The target is a type III secretion system chaperone from the TACK group of archaea, or possibly one domain of it. The site combines a helical surface of hydrophobic and acidic side chains with a glutamate-rich strand and loop.

Target sequence: MRELLLEEVKSLLSEAGLSVAEHEDALVLIIEEEGKEVAVYMMADEEKRLVYVMASANPPITLGSATDLLKASWEIVDRGVPCKISLNEDIVLIEHDLDECHLSKESLLESIYFSVESMLYLMERLFRKP

Starting antibody Fv: VH: QVQLQESGPGLVKPSETLSLTCTVSGFLVGYFRRHWVRQAPGKGLEWLGVIRLFGSTTYNTPFTSRLTISVDTSKNQFSLKLSSVTAADTAVYYCARSFFSGFDHWGQGTLVTVSS VL: EIVLTQSPDFQSVTPKEKVTITCRASQSVGSSLHWYQQKPDQSPKLLIKHGSTLESGIPSRFSGSGSGTDFTLTINSLEAEDAATYYCQQTYSSPATFGQGTKLEIK

Folding the sequences together gives this model.
Amino acid sequence: MRELLLEEVKSLLSEAGLSVAEHEDALVLIIEEEGKEVAVYMMADEEKRLVYVMASANPPITLGSATDLLKASWEIVDRGVPCKISLNEDIVLIEHDLDECHLSKESLLESIYFSVESMLYLMERLFRKP
Amino acid sequence: QVQLQESGPGLVKPSETLSLTCTVSGFLVGYFRRHWVRQAPGKGLEWLGVIRLFGSTTYNTPFTSRLTISVDTSKNQFSLKLSSVTAADTAVYYCARSFFSGFDHWGQGTLVTVSS
Amino acid sequence: EIVLTQSPDFQSVTPKEKVTITCRASQSVGSSLHWYQQKPDQSPKLLIKHGSTLESGIPSRFSGSGSGTDFTLTINSLEAEDAATYYCQQTYSSPATFGQGTKLEIK
Repeated sequence: MRELLLEEVKSLLSEAGLSVAEHEDALVLIIEEEGKEVAVYMMADEEKRLVYVMASANPPITLGSATDLLKASWEIVDRGVPCKISLNEDIVLIEHDLDECHLSKESLLESIYFSVESMLYLMERLFRKP
Repeated sequence: QVQLQESGPGLVKPSETLSLTCTVSGFLVGYFRRHWVRQAPGKGLEWLGVIRLFGSTTYNTPFTSRLTISVDTSKNQFSLKLSSVTAADTAVYYCARSFFSGFDHWGQGTLVTVSS
Repeated sequence: EIVLTQSPDFQSVTPKEKVTITCRASQSVGSSLHWYQQKPDQSPKLLIKHGSTLESGIPSRFSGSGSGTDFTLTINSLEAEDAATYYCQQTYSSPATFGQGTKLEIK
């Protein structure tokens, strides 16, 4: 393999007019919406040829009620949004992965969109307790 | 290629409901943030509202009691209903989309005239 | 609601001149400020996003700068086809609001 998958991701983001920061082995995109910030981390497994798109609240949401988290996870899936909740230690993330054969400008933007919207939904859901 | 197209009646009577549909074509276009914007003759742009992936809506303050934005995912369409219209609602109506940024795709616009 | 005030409202300019249009927000919008061009009987066209990022297909004579509350659109060496109305827009906070517009005419 001669070309890094993460460099292809960087190229696609540039073509889409998105500014990203490079931080270690990740590309970071900050989305600001309604006074909230979501950080999108994009990383690649160069051996498996997978791109990980991971959205985090900024500041991060830490693991709280497991029941509320599971319900929110089901609500996302039930609406047909192909994102998963994942954890980095206590930090709650929304993740959507792309393999190389489905990687395009359009699919990358879709993955970012799904991940950010799901994280924004999770933030509202968890902070809006009955 | 992403395209948006407004459709609906060009003439609406006062006190009735203005109803427009935006048809979206191209990959993935029905899933991004979807907006309605209008422009009265000779005036500036006025944002009306947005519908998001999970169905939540936000409407501009003057329209909260009269405006409904909805989605028909099976037809890749989203719609505007504005009730109790007056002559002040005469405008060109645009649908648009965004990806957490500026509105990068707009429909051609459709003039709606409110007249008795 | 965040109010955007553009300056000037109207400007008549000679071709090849540099044109500067400003947009001031009533409170900080970070970099979530965008610029549009609208020609008569046409839809708005996105020119600049996030304060300074040029949209694909837009001529390099257009540039944007600023952050927070003060933003500038610059047209370097104006062309006749640039006669249009220009709008700024913020998407930082709902409702997404537009400036009142700046109309440019060619002398």

All structures and binding outcomes here are computed, not measured. HC and LC denote the binder's heavy and light chains, each numbered sequentially rather than by an antibody scheme. The parent is the best design going into each round.

## Round 1: HC position 31

HC p.Tyr31Asp replaces a CDR-H1 tyrosine that makes a backbone hydrogen bond to target Tyr113. The variant is predicted to bind better and becomes the parent. The aspartate rests against target Glu110. Two nearby negative charges would ordinarily repel, so this contact does not explain the gain.

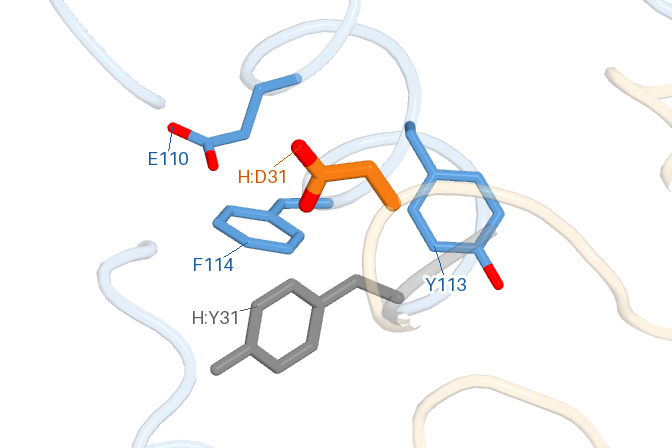
HC p.Tyr31Asp is shown with the old side chain in gray, the new one in orange, and target Glu110, Tyr113 and Phe114 in blue. Here and below, any dashes link polar atoms that lie close in one sampled model; the discussion ignores those that don't recur across predictions.

## Round 2: HC position 100

HC p.Phe100Val changes a CDR-H3 residue that lies against target Ile31, Tyr113, Val116 and Glu117. Owing to this substitution, the modelled complex weakens sharply, and the parent stays. The variant cannot be placed reliably on the target. Valine is hydrophobic but probably too short to span the strand and helix as the ring does.

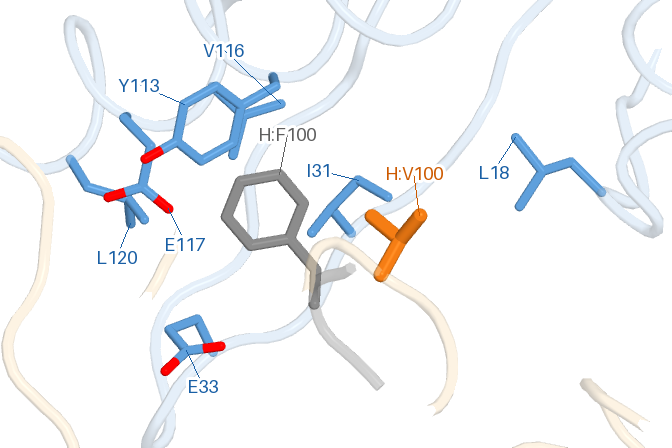
HC p.Phe100Val is shown among target residues including Ile31, Tyr113, Val116 and Glu117.

## Round 3: HC position 101

HC p.Ser101Thr adds a methyl group to a CDR-H3 serine with no consistent target contact. Per the model, binding moves downward relative to the parent, so serine is kept. Threonine makes no lasting contact either, leaving the loss unexplained by the interface. Its branched side chain may disturb the loop beside HC Phe100.

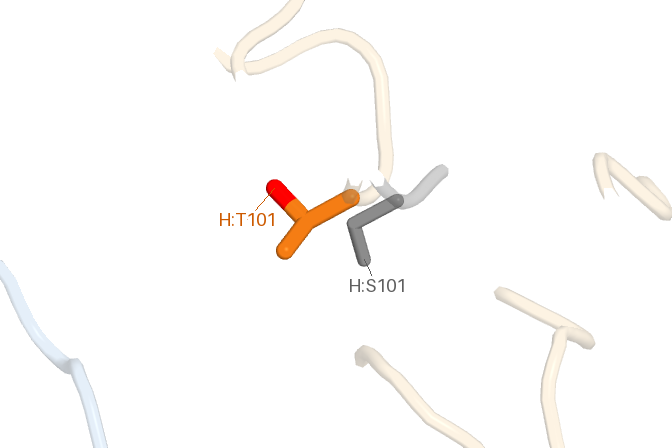
HC p.Ser101Thr is shown with no target residue near enough to draw.

## Round 4: HC positions 33 and 53

HC p.Arg33Tyr + p.Leu53Gly alters two loops. In CDR-H1, Arg33 forms salt bridges with target Glu33 and Glu117 and leans on Tyr113. In CDR-H2, Leu53 contacts target Val81, Tyr113, Phe114 and Glu117. The predicted effect on binding is strongly unfavorable, and neither substitution is kept. No dependable bound structure emerges. Losing the positive charge, the hydrophobic bulk or both could be responsible, and this round cannot separate them.

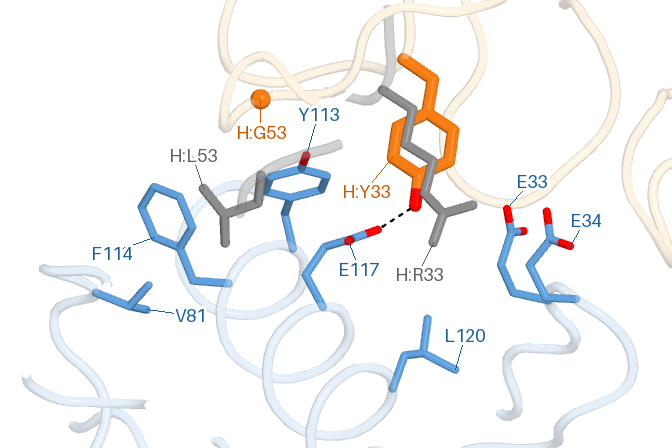
HC p.Arg33Tyr + p.Leu53Gly is shown with target residues including Glu33, Val81, Tyr113, Phe114 and Glu117.

## Round 5: HC position 100

HC p.Phe100His puts a different ring where phenylalanine meets target Ile31, Tyr113, Val116 and Glu117. The variant is predicted to bind far worse and is set aside. Its position on the target is uncertain. Histidine is smaller and more polar, which suggests that aromatic character alone is insufficient for this largely hydrophobic patch.

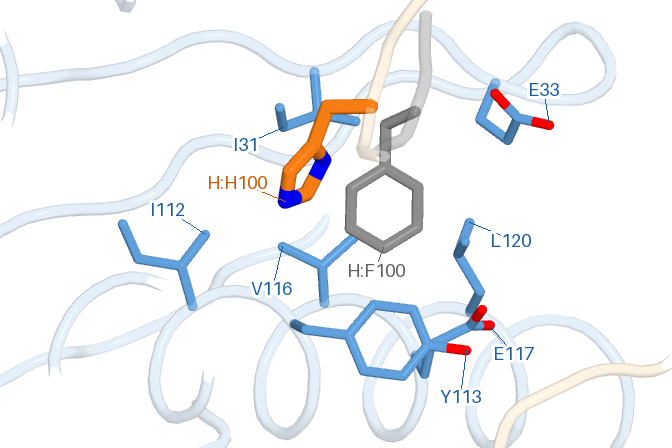
HC p.Phe100His is laid onto the parent's pose, near target Ile31, Tyr113, Val116 and Glu117.

## Round 6: HC positions 100 and 101

HC p.Phe100Arg + p.Ser101Ala replaces the same phenylalanine along with its neighbor, which has no regular target partner. With this pair, the computed complex weakens greatly, and the parent is retained. The new contacts cannot be assigned with confidence. Arginine probably suits the hydrophobic patch poorly despite the nearby glutamates, although the alanine may also contribute.

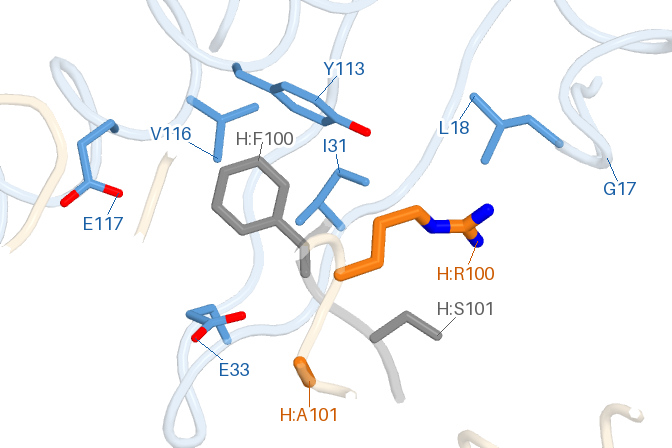
HC p.Phe100Arg + p.Ser101Ala is shown near target Ile31, Glu33, Tyr113, Val116 and Glu117.

## Round 7: HC position 32

HC p.Phe32Asn changes a CDR-H1 residue whose backbone hydrogen-bonds to target Tyr113. Per the model, binding falls steeply, so phenylalanine stays. The backbone bond survives, while HC Asp31 loses its packing against target Glu110. The ring may help shape CDR-H1 in a way that a small polar side chain cannot.

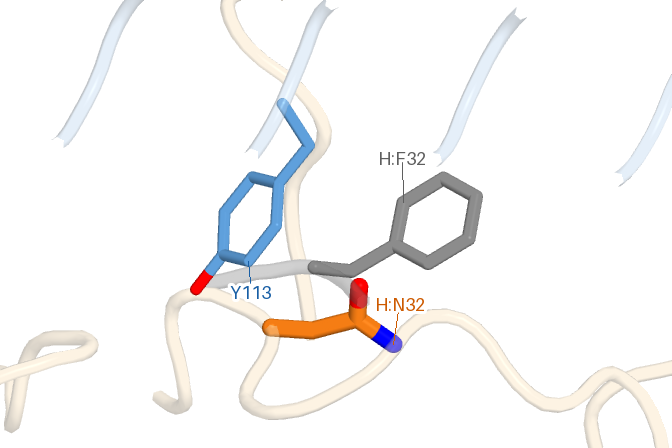
HC p.Phe32Asn is shown beside target Tyr113.

## Round 8: HC position 30

HC p.Gly30Arg places a long, positive side chain in CDR-H1, where glycine only grazes target Tyr113 and Phe114. The call on predicted binding is strongly favorable, and the variant becomes the parent. Arginine hydrogen-bonds to the backbone of target Gly80. Its reach probably supplies an extra anchor on a loop that glycine cannot engage.

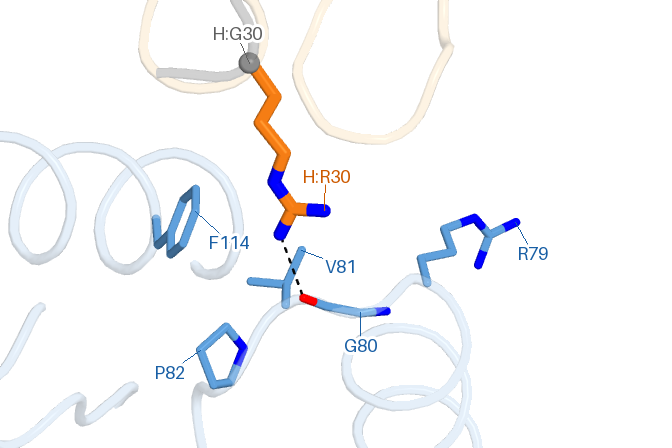
HC p.Gly30Arg is shown with target Arg79, Gly80, Val81, Pro82 and Phe114.

## Round 9: HC position 32

HC p.Phe32Asn is now applied to the parent carrying HC Arg30, where phenylalanine still makes its backbone bond to target Tyr113. The variant is expected to bind far worse and is dropped. The bond again persists, and this time HC Asp31 gains contact with target Phe114. The direct contacts do not explain the loss, but the neighbor's altered packing in both backgrounds fits a structural role for the ring.

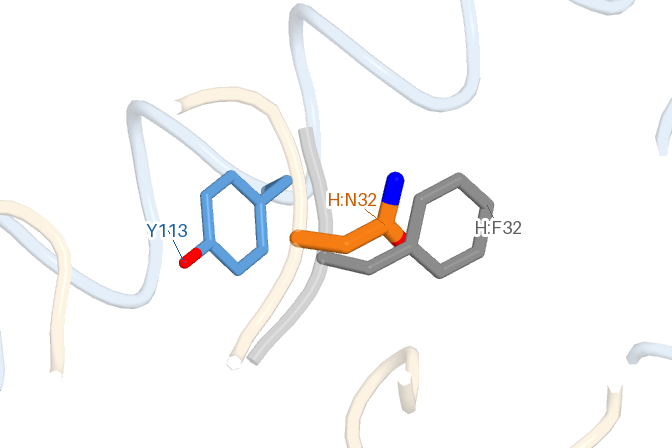
HC p.Phe32Asn is shown with target Tyr113.

## Round 10: LC positions 91 and 95

LC p.Thr91Arg + p.Pro95Arg adds two positive charges to CDR-L3. LC Thr91 only brushes target Glu33 and Glu34, and LC Pro95 has no persistent contact. Owing to the pair, the modelled complex strengthens, and both substitutions are carried forward.

LC Arg91 forms a salt bridge with target Glu33, while LC Arg95 finds no stable partner on the target. LC Ser94 gains packing against target Glu34, and LC Tyr92 loses it against target Glu32. The salt bridge is a plausible source of the gain, but neither substitution is tested alone.

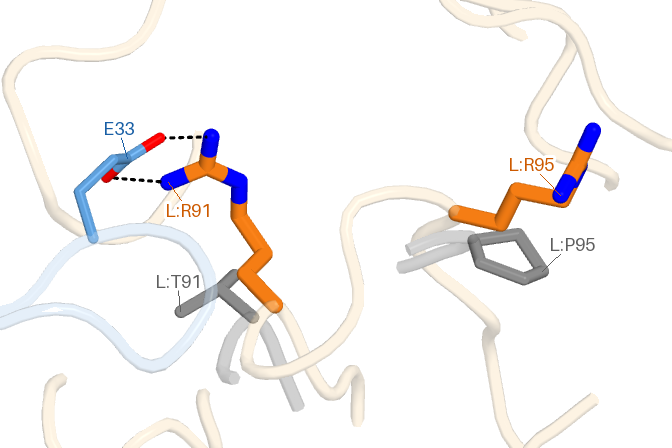
LC p.Thr91Arg + p.Pro95Arg is shown with target Glu33.

## Round 11: LC position 92

LC p.Tyr92Lys replaces a CDR-L3 tyrosine that now rests on target Gly35 and shares a backbone-to-backbone hydrogen bond with it. Per the model, binding stays about level, and the parent is unchanged. Lysine keeps both contacts and adds a salt bridge to target Glu32. The cost of desolvating and ordering a flexible charged side chain may cancel that attraction.

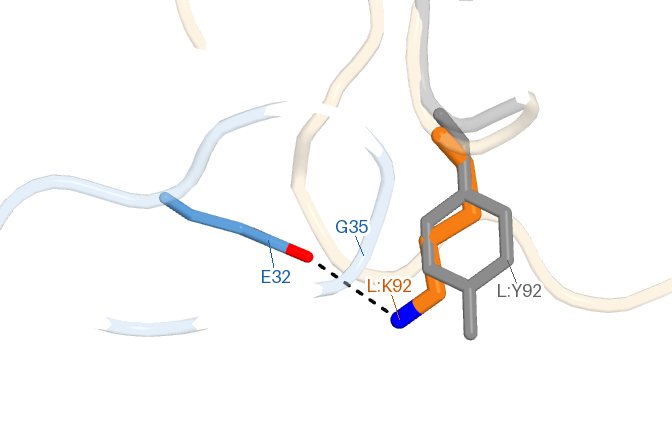
LC p.Tyr92Lys is shown with target Glu32 and Gly35.

## Round 12: HC position 30

HC p.Arg30Gly restores the starting residue in place of the arginine bonded to the backbone of target Gly80. The predicted effect on binding is unfavorable, so arginine stays. Glycine again makes only glancing contact with target Tyr113 and Phe114, supporting the idea that the bond to the loop matters.

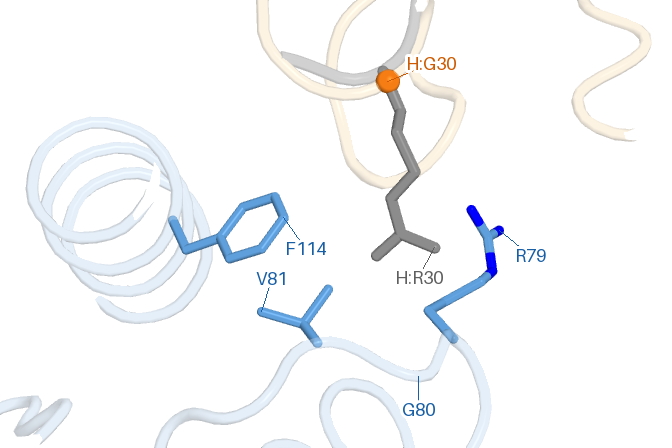
HC p.Arg30Gly is shown with target Arg79, Gly80, Val81 and Phe114.

## Round 13: HC positions 52 and 99

HC p.Arg52Glu + p.Phe99Tyr reverses a charge in CDR-H2 and adds a hydroxyl in CDR-H3. The arginine forms a salt bridge with target Glu34, and the phenylalanine sits against target Leu109, Ile112 and Tyr113. The variant is predicted to bind far worse and is not kept. Its bound arrangement is unresolved. Repulsion from target Glu34 is a likely cause, but a hydroxyl in hydrophobic surroundings could also be costly, and the two effects are not isolated.

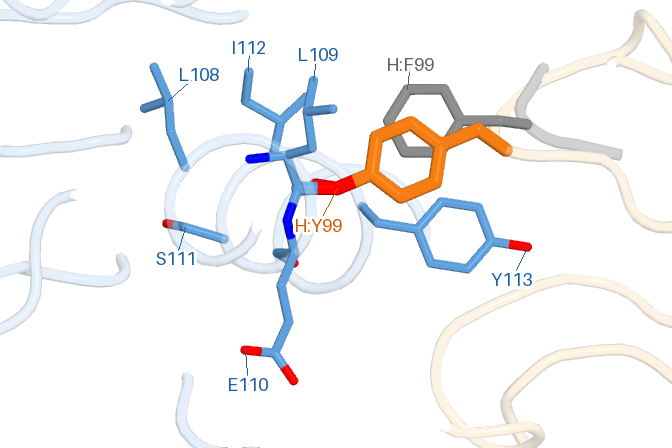
HC p.Phe99Tyr is shown with target residues Leu108 through Tyr113.

## Round 14: HC position 30

HC p.Arg30Ile puts a branched hydrophobic residue in place of the arginine that reaches target Gly80. With this substitution, the computed complex weakens, and the parent stands. Isoleucine settles against target Phe114, but its side chain cannot donate a hydrogen bond, and the added packing apparently does not compensate.

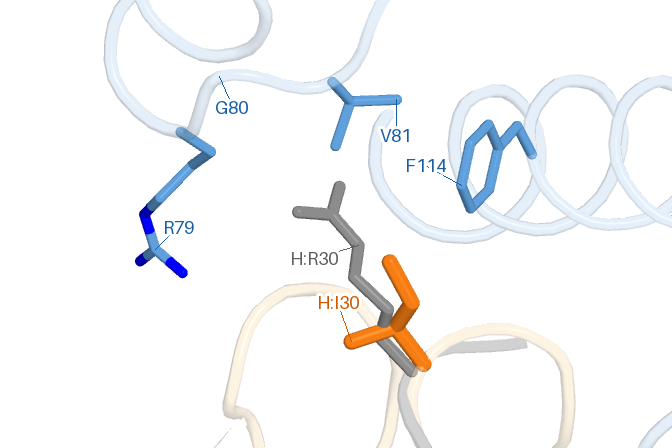
HC p.Arg30Ile is shown with target Arg79, Gly80, Val81 and Phe114.

## The resulting design

The best design overall comes from round 10 and carries HC p.Gly30Arg + p.Tyr31Asp and LC p.Thr91Arg + p.Pro95Arg. It is predicted to bind far better than the start, and its interface is modelled with confidence.

Final sequence: VH: QVQLQESGPGLVKPSETLSLTCTVSGFLVRDFRRHWVRQAPGKGLEWLGVIRLFGSTTYNTPFTSRLTISVDTSKNQFSLKLSSVTAADTAVYYCARSFFSGFDHWGQGTLVTVSS VL: EIVLTQSPDFQSVTPKEKVTITCRASQSVGSSLHWYQQKPDQSPKLLIKHGSTLESGIPSRFSGSGSGTDFTLTINSLEAEDAATYYCQQRYSSRATFGQGTKLEIK

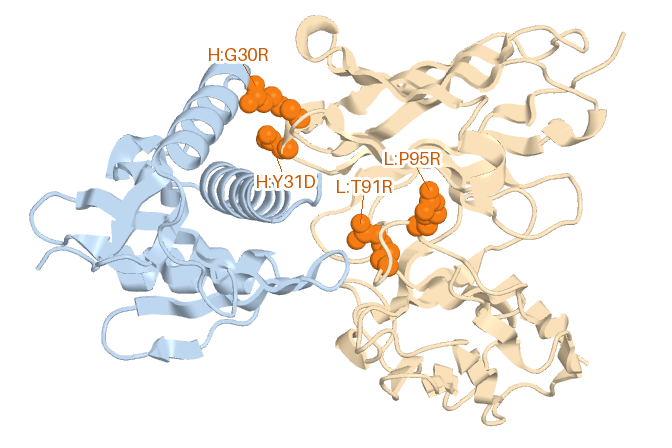
The whole final complex is shown with the target in pale blue, the binder in pale orange, and side chains that differ from the start as orange spheres.

## What this target wants

The predictions favor large hydrophobic side chains against the target's helical surface, supplied by HC Leu53, Phe54, Phe99 and Phe100. The evidence is clearest for HC Phe100. HC Leu53 and Phe99 are changed only in paired substitutions, and the case for HC Phe54 rests on its contacts, which include target Ile76, Val81 and Tyr121.

Opposite target Glu33, Glu34 and Glu117, the models favor positive charge from HC Arg33, HC Arg52 and LC Arg91, though none is tested singly. They also prefer arginine at HC 30, long enough to hydrogen-bond to target Gly80, and aspartate over tyrosine at HC 31, for unclear reasons. LC 92 accepts tyrosine or lysine, with no evident benefit from the extra salt bridge.

The predictions argue against smaller or more polar residues at HC 100 and, less certainly, against an acidic residue facing target Glu34. They also disfavor asparagine at HC 32 and threonine at HC 101, so a side chain with little target contact should not be assumed free to change.